The target is a polyhydroxyalkanoic acid system family protein from Candidatus Accumulibacter. The site is a largely hydrophobic patch on its helices, bordered by charged residues. Every structure and binding outcome here comes from computation, not measurement.

Target sequence: MSDIIIRRQHGKSLAEARASAEHMAAELKEEFDLDYIWIGNVMRFKRPGVAGELSVNDQTVALNIRLGLLLFALKPAIEREIHRFFDENFPS

Starting minibinder, 63 residues: DEEEEFSFAEFLEALEEFAEESGNPEEIVEAFESGDYEETKELFSDNPEMRELFEEFYRRFMQ

Structure prediction before any mutation:
Amino acid sequence: MSDIIIRRQHGKSLAEARASAEHMAAELKEEFDLDYIWIGNVMRFKRPGVAGELSVNDQTVALNIRLGLLLFALKPAIEREIHRFFDENFPS
Amino acid sequence: DEEEEFSFAEFLEALEEFAEESGNPEEIVEAFESGDYEETKELFSDNPEMRELFEEFYRRFMQ
Repeated sequence: MSDIIIRRQHGKSLAEARASAEHMAAELKEEFDLDYIWIGNVMRFKRPGVAGELSVNDQTVALNIRLGLLLFALKPAIEREIHRFFDENFPS
Repeated sequence: DEEEEFSFAEFLEALEEFAEESGNPEEIVEAFESGDYEETKELFSDNPEMRELFEEFYRRFMQ
């Protein structure tokens, strides 16, 4: 069950969408100290208290974030920053 | 300017350490979910470092 869910049609090629995801991952690393790896077209994030995935295909990008108990209390602040990065890299 | 920019990663790490030391993360969760500045600040009354980080977090994200 995810605490933060964002889904959007990206309007890019798959290669461009993956590049945008890489840029977003760099921002998430800087802001939240989230590390990531790619498994196919799914980027997996983790740090203590946060886990998630960003998946891309030819049409859509989807981000799912799960928060531990303590960080869930900060969800409004975390979600606002996540949305800012997401909108910056996958504008609608 | 000597003031550093707020680091969300630093705040989260410090808060997680504070919660571990307290042994009662539910009290911390309840305070943050309430949104009550004075109530939440009181949790950190004996921890000046954490109180300072909370002040910066609050200013940026809560009001």

Initially, the binder's first helix runs from target Glu31 and Phe32 to Arg47, Leu70 and Leu71. Its second helix covers target Leu70, Ala73 and Leu74, and its fourth meets Leu74, Ala77 and Glu81. Each mutant is made from, and compared with, the best design so far, called the baseline.

## Mutant 1: F11V and F57I

With F11V and F57I, does the binder become less sticky toward the target?

Result: Yes, it is predicted to be far less sticky.

In the baseline, binder Phe57 in helix 4 rests on target Leu74 and Ala77, while Phe11 in helix 1 grazes Leu74. The mutant has no reliable modelled placement. Smaller side chains may leave the hydrophobic face underfilled, but neither edit is tested alone. Both are dropped.

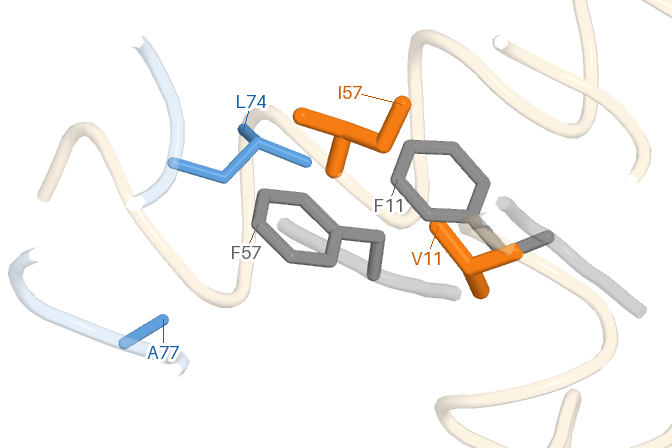
F57I and F11V, with old side chains in gray, new ones in orange, and target Leu74 and Ala77 in blue. These views use one predicted model apiece and draw its polar contacts as dashes; the text counts only contacts that most of the models share.

## Mutant 2: F61D

What's the verdict on F61D?

Result: Unfavourable, with weaker predicted binding.

Binder Phe61 in helix 4 lies against target Ala77 and Glu81. Aspartate keeps Ala77, loses Glu81, and forms a salt bridge and a backbone hydrogen bond with target Arg80. These bonds apparently do not repay the loss of the ring, so Phe61 stays.

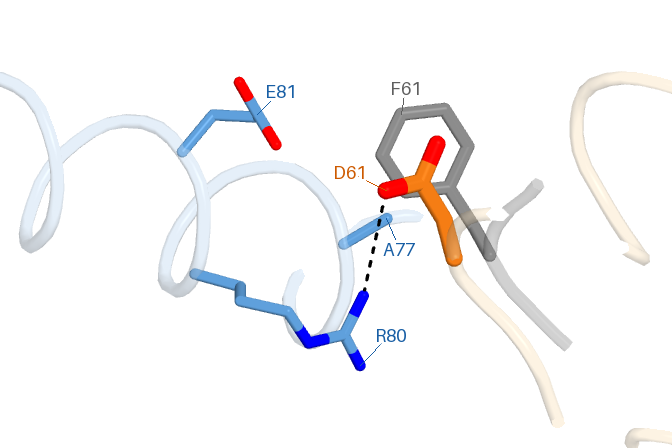
F61D beside target Ala77, Arg80 and Glu81.

## Mutant 3: F61Y

Is the F61Y mutant predicted to bind more strongly?

Result: No, it is predicted to bind more weakly.

Tyrosine adds a hydroxyl to the ring and touches target Ala77 and Glu81, as phenylalanine does. The contacts do not explain the decline, and the baseline stands.

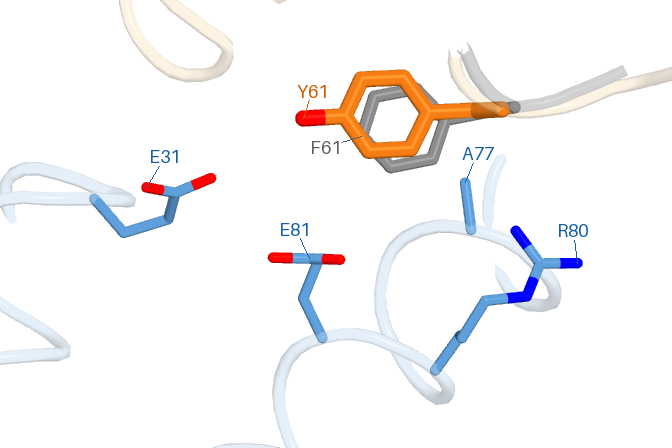
F61Y with target Glu31, Ala77, Arg80 and Glu81.

## Mutant 4: E33Q and F61K

Which label fits E33Q with F61K: beneficial, detrimental or neutral?

Result: Detrimental to predicted binding.

Binder position 33 in helix 2 touches target Ala73 before and after. Binder Lys61 forms a salt bridge with target Glu81 but leaves Ala77, and binder Glu16 loses target Leu71. Removing the ring may again be costly, though E33Q could contribute. Neither edit is kept.

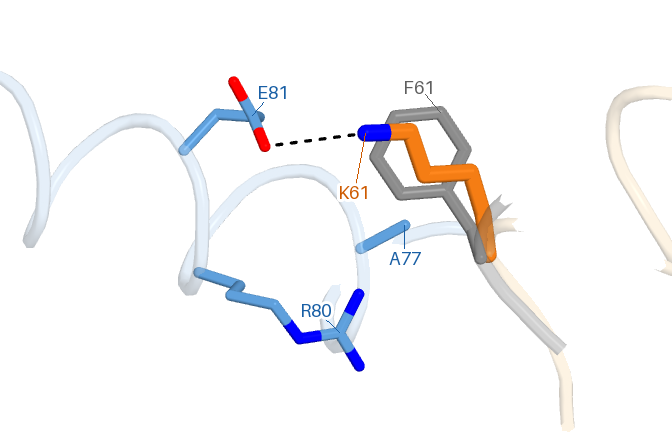
F61K near target Ala77, Arg80 and Glu81.

## Mutant 5: A9G and L15V

Is it true, as a colleague thinks, that A9G with L15V binds more poorly than the baseline?

Result: Yes, predicted binding is much poorer.

Both edits lie in helix 1. Binder Ala9 touches target Phe32 and hydrogen-bonds to Glu31, backbone to backbone, while binder Leu15 meets target Leu70. The mutant cannot be placed with confidence. Glycine and valine both favour helices less than the residues they replace, so the helix may loosen. Both are discarded.

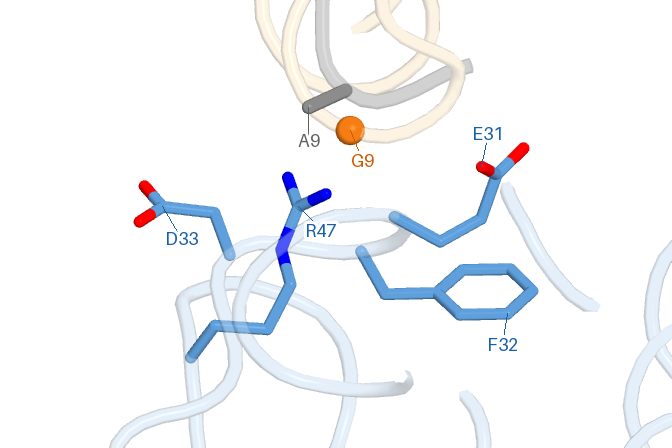
A9G with target Glu31, Phe32, Asp33 and Arg47.

## Mutant 6: P25E

Does P25E make the binder stick better to the target?

Result: Yes, it improves predicted binding.

Binder Pro25 in helix 2 has no lasting target contact, whereas glutamate reaches target Leu70, which binder Glu16 releases. Glutamate's carbon stem may cover the leucine, and removing proline may steady the helix. P25E joins the baseline.

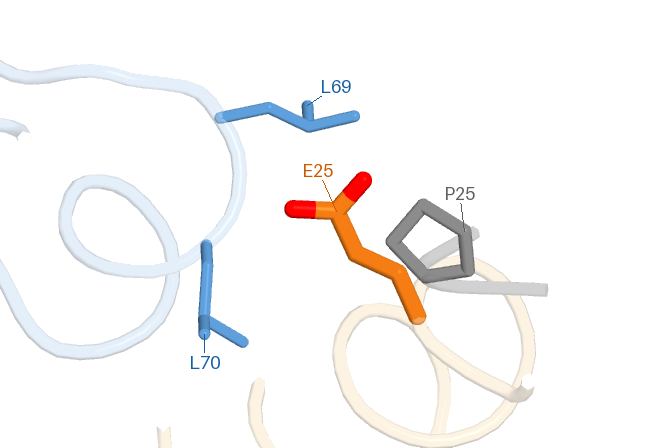
P25E beside target Leu69 and Leu70.

## Mutant 7: F8E and A19F

With F8E and A19F, does the binder lose stickiness?

Result: Yes, it is expected to be far less sticky.

In helix 1, binder Phe8 nestles among target Glu31, Phe32, Ala77, Ile78 and Glu81, while binder Ala19 just brushes target Leu70. No dependable arrangement emerges for the mutant. Glutamate probably suits this greasy, acid-rimmed pocket poorly, although the bulk of binder Phe19 may also interfere. Neither is retained.

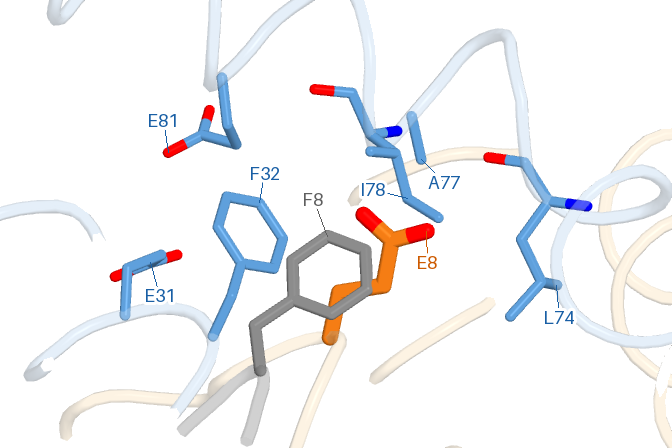
F8E, laid onto the earlier design's pose, among target Glu31, Phe32, Leu74, Ala77, Ile78 and Glu81.

## Mutant 8: E16Q

What's the verdict on E16Q?

Result: Neutral, with predicted binding about unchanged.

Binder Glu16 in helix 1 forms a salt bridge with target Arg47 and touches Leu71. Glutamine instead hydrogen-bonds to target Arg47 and the Pro48 backbone, and touches both Leu70 and Leu71. The new contacts seem to offset the lost charge pairing. The baseline stands.

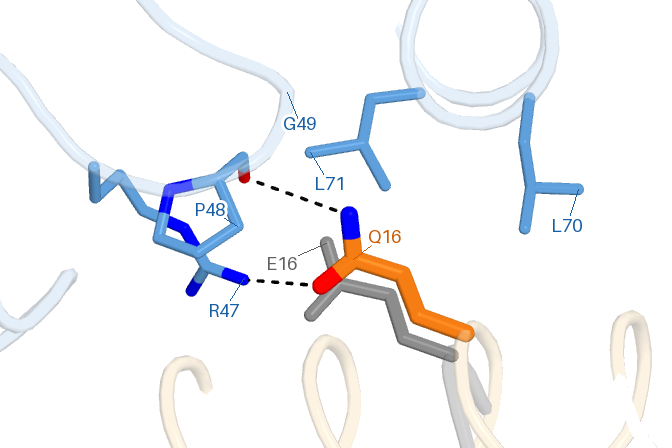
E16Q with target Arg47, Pro48, Gly49, Leu70 and Leu71.

## Mutant 9: F8Y

Is the F8Y mutant predicted to bind more strongly?

Result: No, it is predicted to bind far more weakly.

Binder Tyr8 keeps target Glu31 and Phe32 but loses Ala77, Ile78 and Glu81. The pocket may have no room for a hydroxyl at the tip of a rigid ring. Phe8 stays.

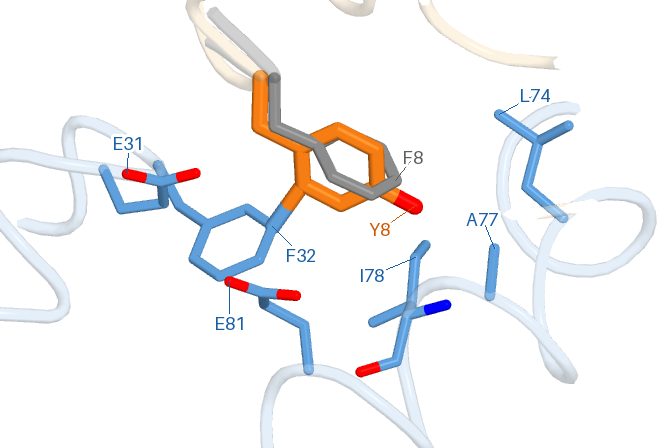
F8Y among target Glu31, Phe32, Leu74, Ala77, Ile78 and Glu81.

## Mutant 10: F8M and I28L

Is F8M with I28L beneficial, detrimental or neutral?

Result: Neutral for computed binding.

Binder Met8 also keeps only target Glu31 and Phe32, and binder position 28 in helix 2 now scarcely reaches target Leu70. Elsewhere, binder Leu12 trades target Arg47 for target Phe32, and the binder's own Phe32 gains target Ala73. Gains and losses may cancel. The baseline is unchanged.

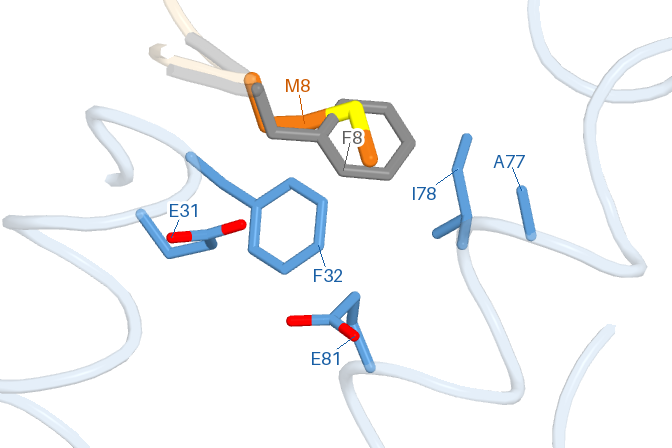
F8M with target Glu31, Phe32, Ala77, Ile78 and Glu81.

## Mutant 11: F8M and E33M

Is it true, as a colleague thinks, that F8M with E33M binds more poorly than the baseline?

Result: No, it is predicted to bind more strongly.

Here binder Met8 keeps all of phenylalanine's pocket contacts and adds backbone hydrogen bonding with target Glu31. Binder Met33 holds target Ala73 and also reaches Phe72, while binder Phe61 shifts from target Ala77 to Glu31. Flexible, nonpolar methionine plausibly suits both surfaces, but neither edit can be credited alone. Both enter the baseline.

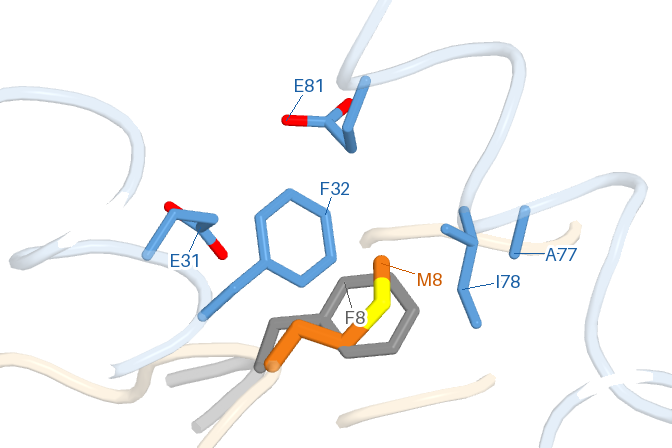
F8M among target Glu31, Phe32, Ala77, Ile78 and Glu81.

## Mutant 12: S7T and F61I

Do S7T and F61I make the binder stick better?

Result: No, they make predicted binding worse.

Binder position 7, in a loop, skims target Glu30 and Glu31 either way. Binder Ile61 keeps target Arg80 and Glu81 but exchanges Glu31 for Ala77, and binder Met8 loses target Ile78. A branched side chain may replace the flat ring poorly, though S7T could share the blame. Both are dropped.

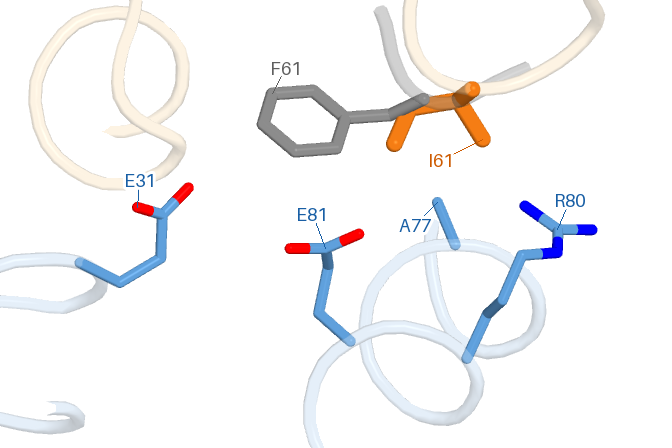
F61I beside target Glu31, Ala77, Arg80 and Glu81.

## Mutant 13: E16Q, A19D and R60K

With E16Q, A19D and R60K, does the binder become less sticky?

Result: No, it is predicted to become stickier.

Binder Gln16 again replaces the salt bridge with hydrogen bonds to target Arg47 and the Pro48 backbone, and adds Leu71 to its Leu70 contact. Binder Asp19 settles against target Leu70, which alanine only grazes. Binder position 60 in helix 4 has no stable contact before or after. Fuller coverage of the leucines may help, but E16Q alone is neutral on an earlier baseline, so credit stays with the set. All three are carried forward.

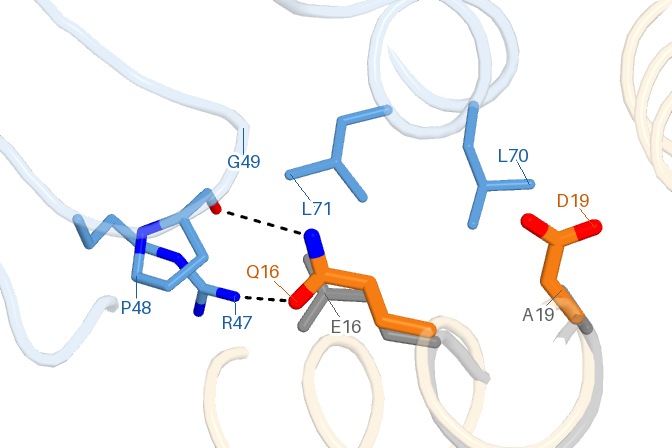
E16Q and A19D with target Arg47, Pro48, Gly49, Leu70 and Leu71.

## Mutant 14: Y37K

What's the verdict on Y37K?

Result: Neutral, as modelled binding hardly changes.

Binder position 37 lies in helix 3, where neither tyrosine nor lysine consistently meets the target, which probably explains the tolerance. The edit is not adopted.

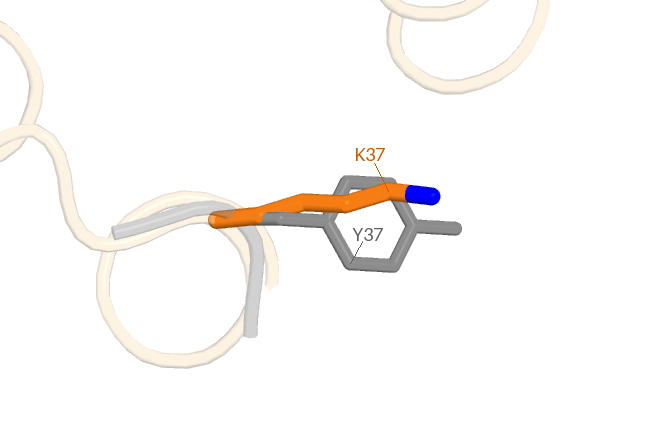
Y37K, with no target residue close enough to be drawn.

## Mutant 15: L15F and F57H

Is the mutant with L15F and F57H predicted to bind more strongly?

Result: No, computed binding is far weaker.

In the baseline, binder Leu15 covers target Leu70 and Leu74, and binder Phe57 covers target Leu74 and Ala77. The mutant's position on the target is uncertain. Phenylalanine may crowd this patch, or histidine may be too polar for it. Neither is kept.

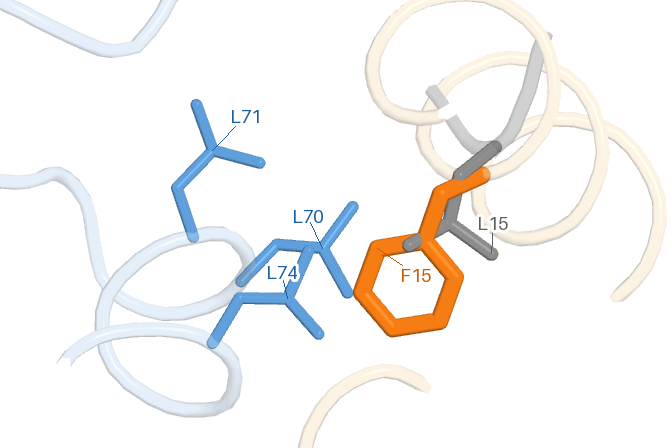
L15F near target Leu70, Leu71 and Leu74.

## Mutant 16: S7D and F61Y

Which label fits S7D with F61Y: beneficial, detrimental or neutral?

Result: Neutral, according to the prediction.

Binder Asp7 loses serine's faint contacts. Binder Tyr61 leaves target Glu31, lies against Ala77, Arg80 and Glu81, and hydrogen-bonds to Glu81. Meanwhile binder Met8 loses target Ala77 and its hydrogen bonds to Glu31, possibly cancelling any gain. The baseline stands.

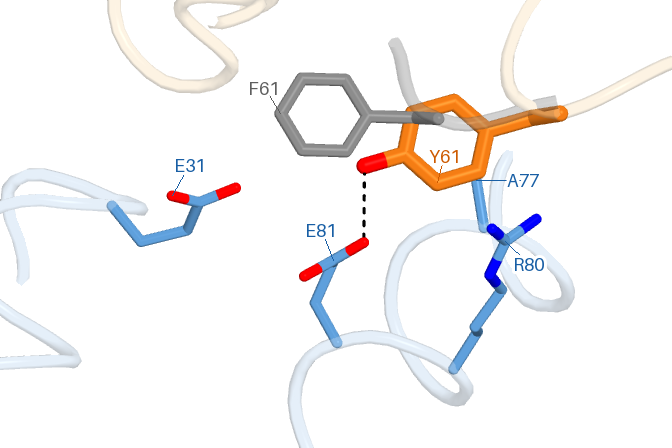
F61Y beside target Glu31, Ala77, Arg80 and Glu81.

## Mutant 17: E56L and F61Y

Do E56L and F61Y make the binder stick better?

Result: No, predicted binding stays roughly where it is.

Binder position 56 in helix 4 makes no persistent contact either way. Binder Tyr61 keeps phenylalanine's contacts and adds a hydrogen bond to target Glu31. Since F61Y alone is unfavourable in the starting design, its effect seems to depend on the surrounding sequence. Neither edit is adopted.

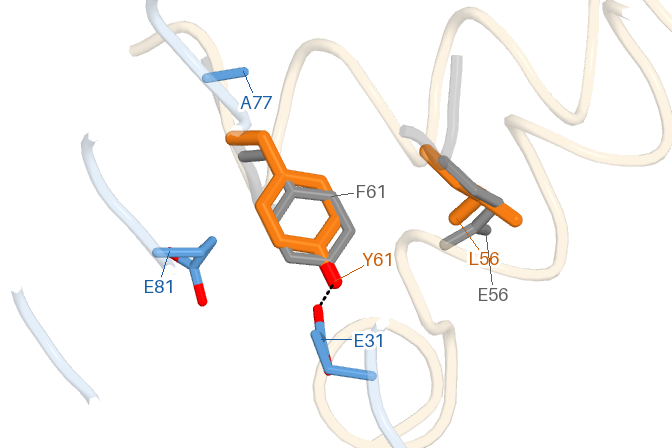
F61Y and E56L with target Glu31, Ala77 and Glu81.

## What this target wants

The best design is mutant 13, which carries F8M, E16Q, A19D, P25E, E33M and R60K. It is predicted to bind far better than the start, with a confidently modelled interface.

Final sequence: DEEEEFSMAEFLEALQEFDEESGNEEEIVEAFMSGDYEETKELFSDNPEMRELFEEFYRKFMQ

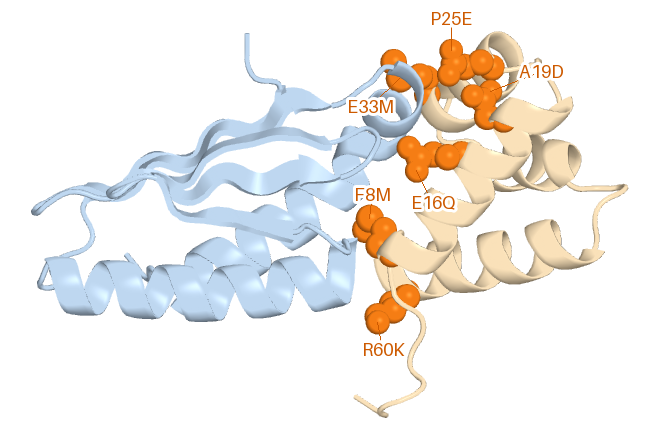
The final complex, with the target in pale blue, the binder in pale orange, and side chains that differ from the start as orange spheres.

The predictions favour a hydrophobic face over target Leu70, Leu71, Ala73, Leu74 and Ala77, supplied by binder Phe11, Leu12, Leu15, Ile28, Val29, Phe32, Met33 and Phe57. They favour methionine or phenylalanine at binder position 8, between target Phe32 and Ile78, with binder Ala9 bonding to the backbone of target Glu31. Binder position 61 does best with an aromatic ring: phenylalanine, or tyrosine in some backgrounds. Polar residues fit the rim, with binder Gln16 or Glu16 facing target Arg47, and binder Asp19 and Glu25 near target Leu70.

The predictions disfavour tyrosine at binder position 8 and giving up the ring at 61, even for a salt bridge. Paired edits also warn against charge at 8 with bulk at 19, shrinking 11 and 57, glycine at 9 with valine at 15, and enlarging 15 while making 57 polar.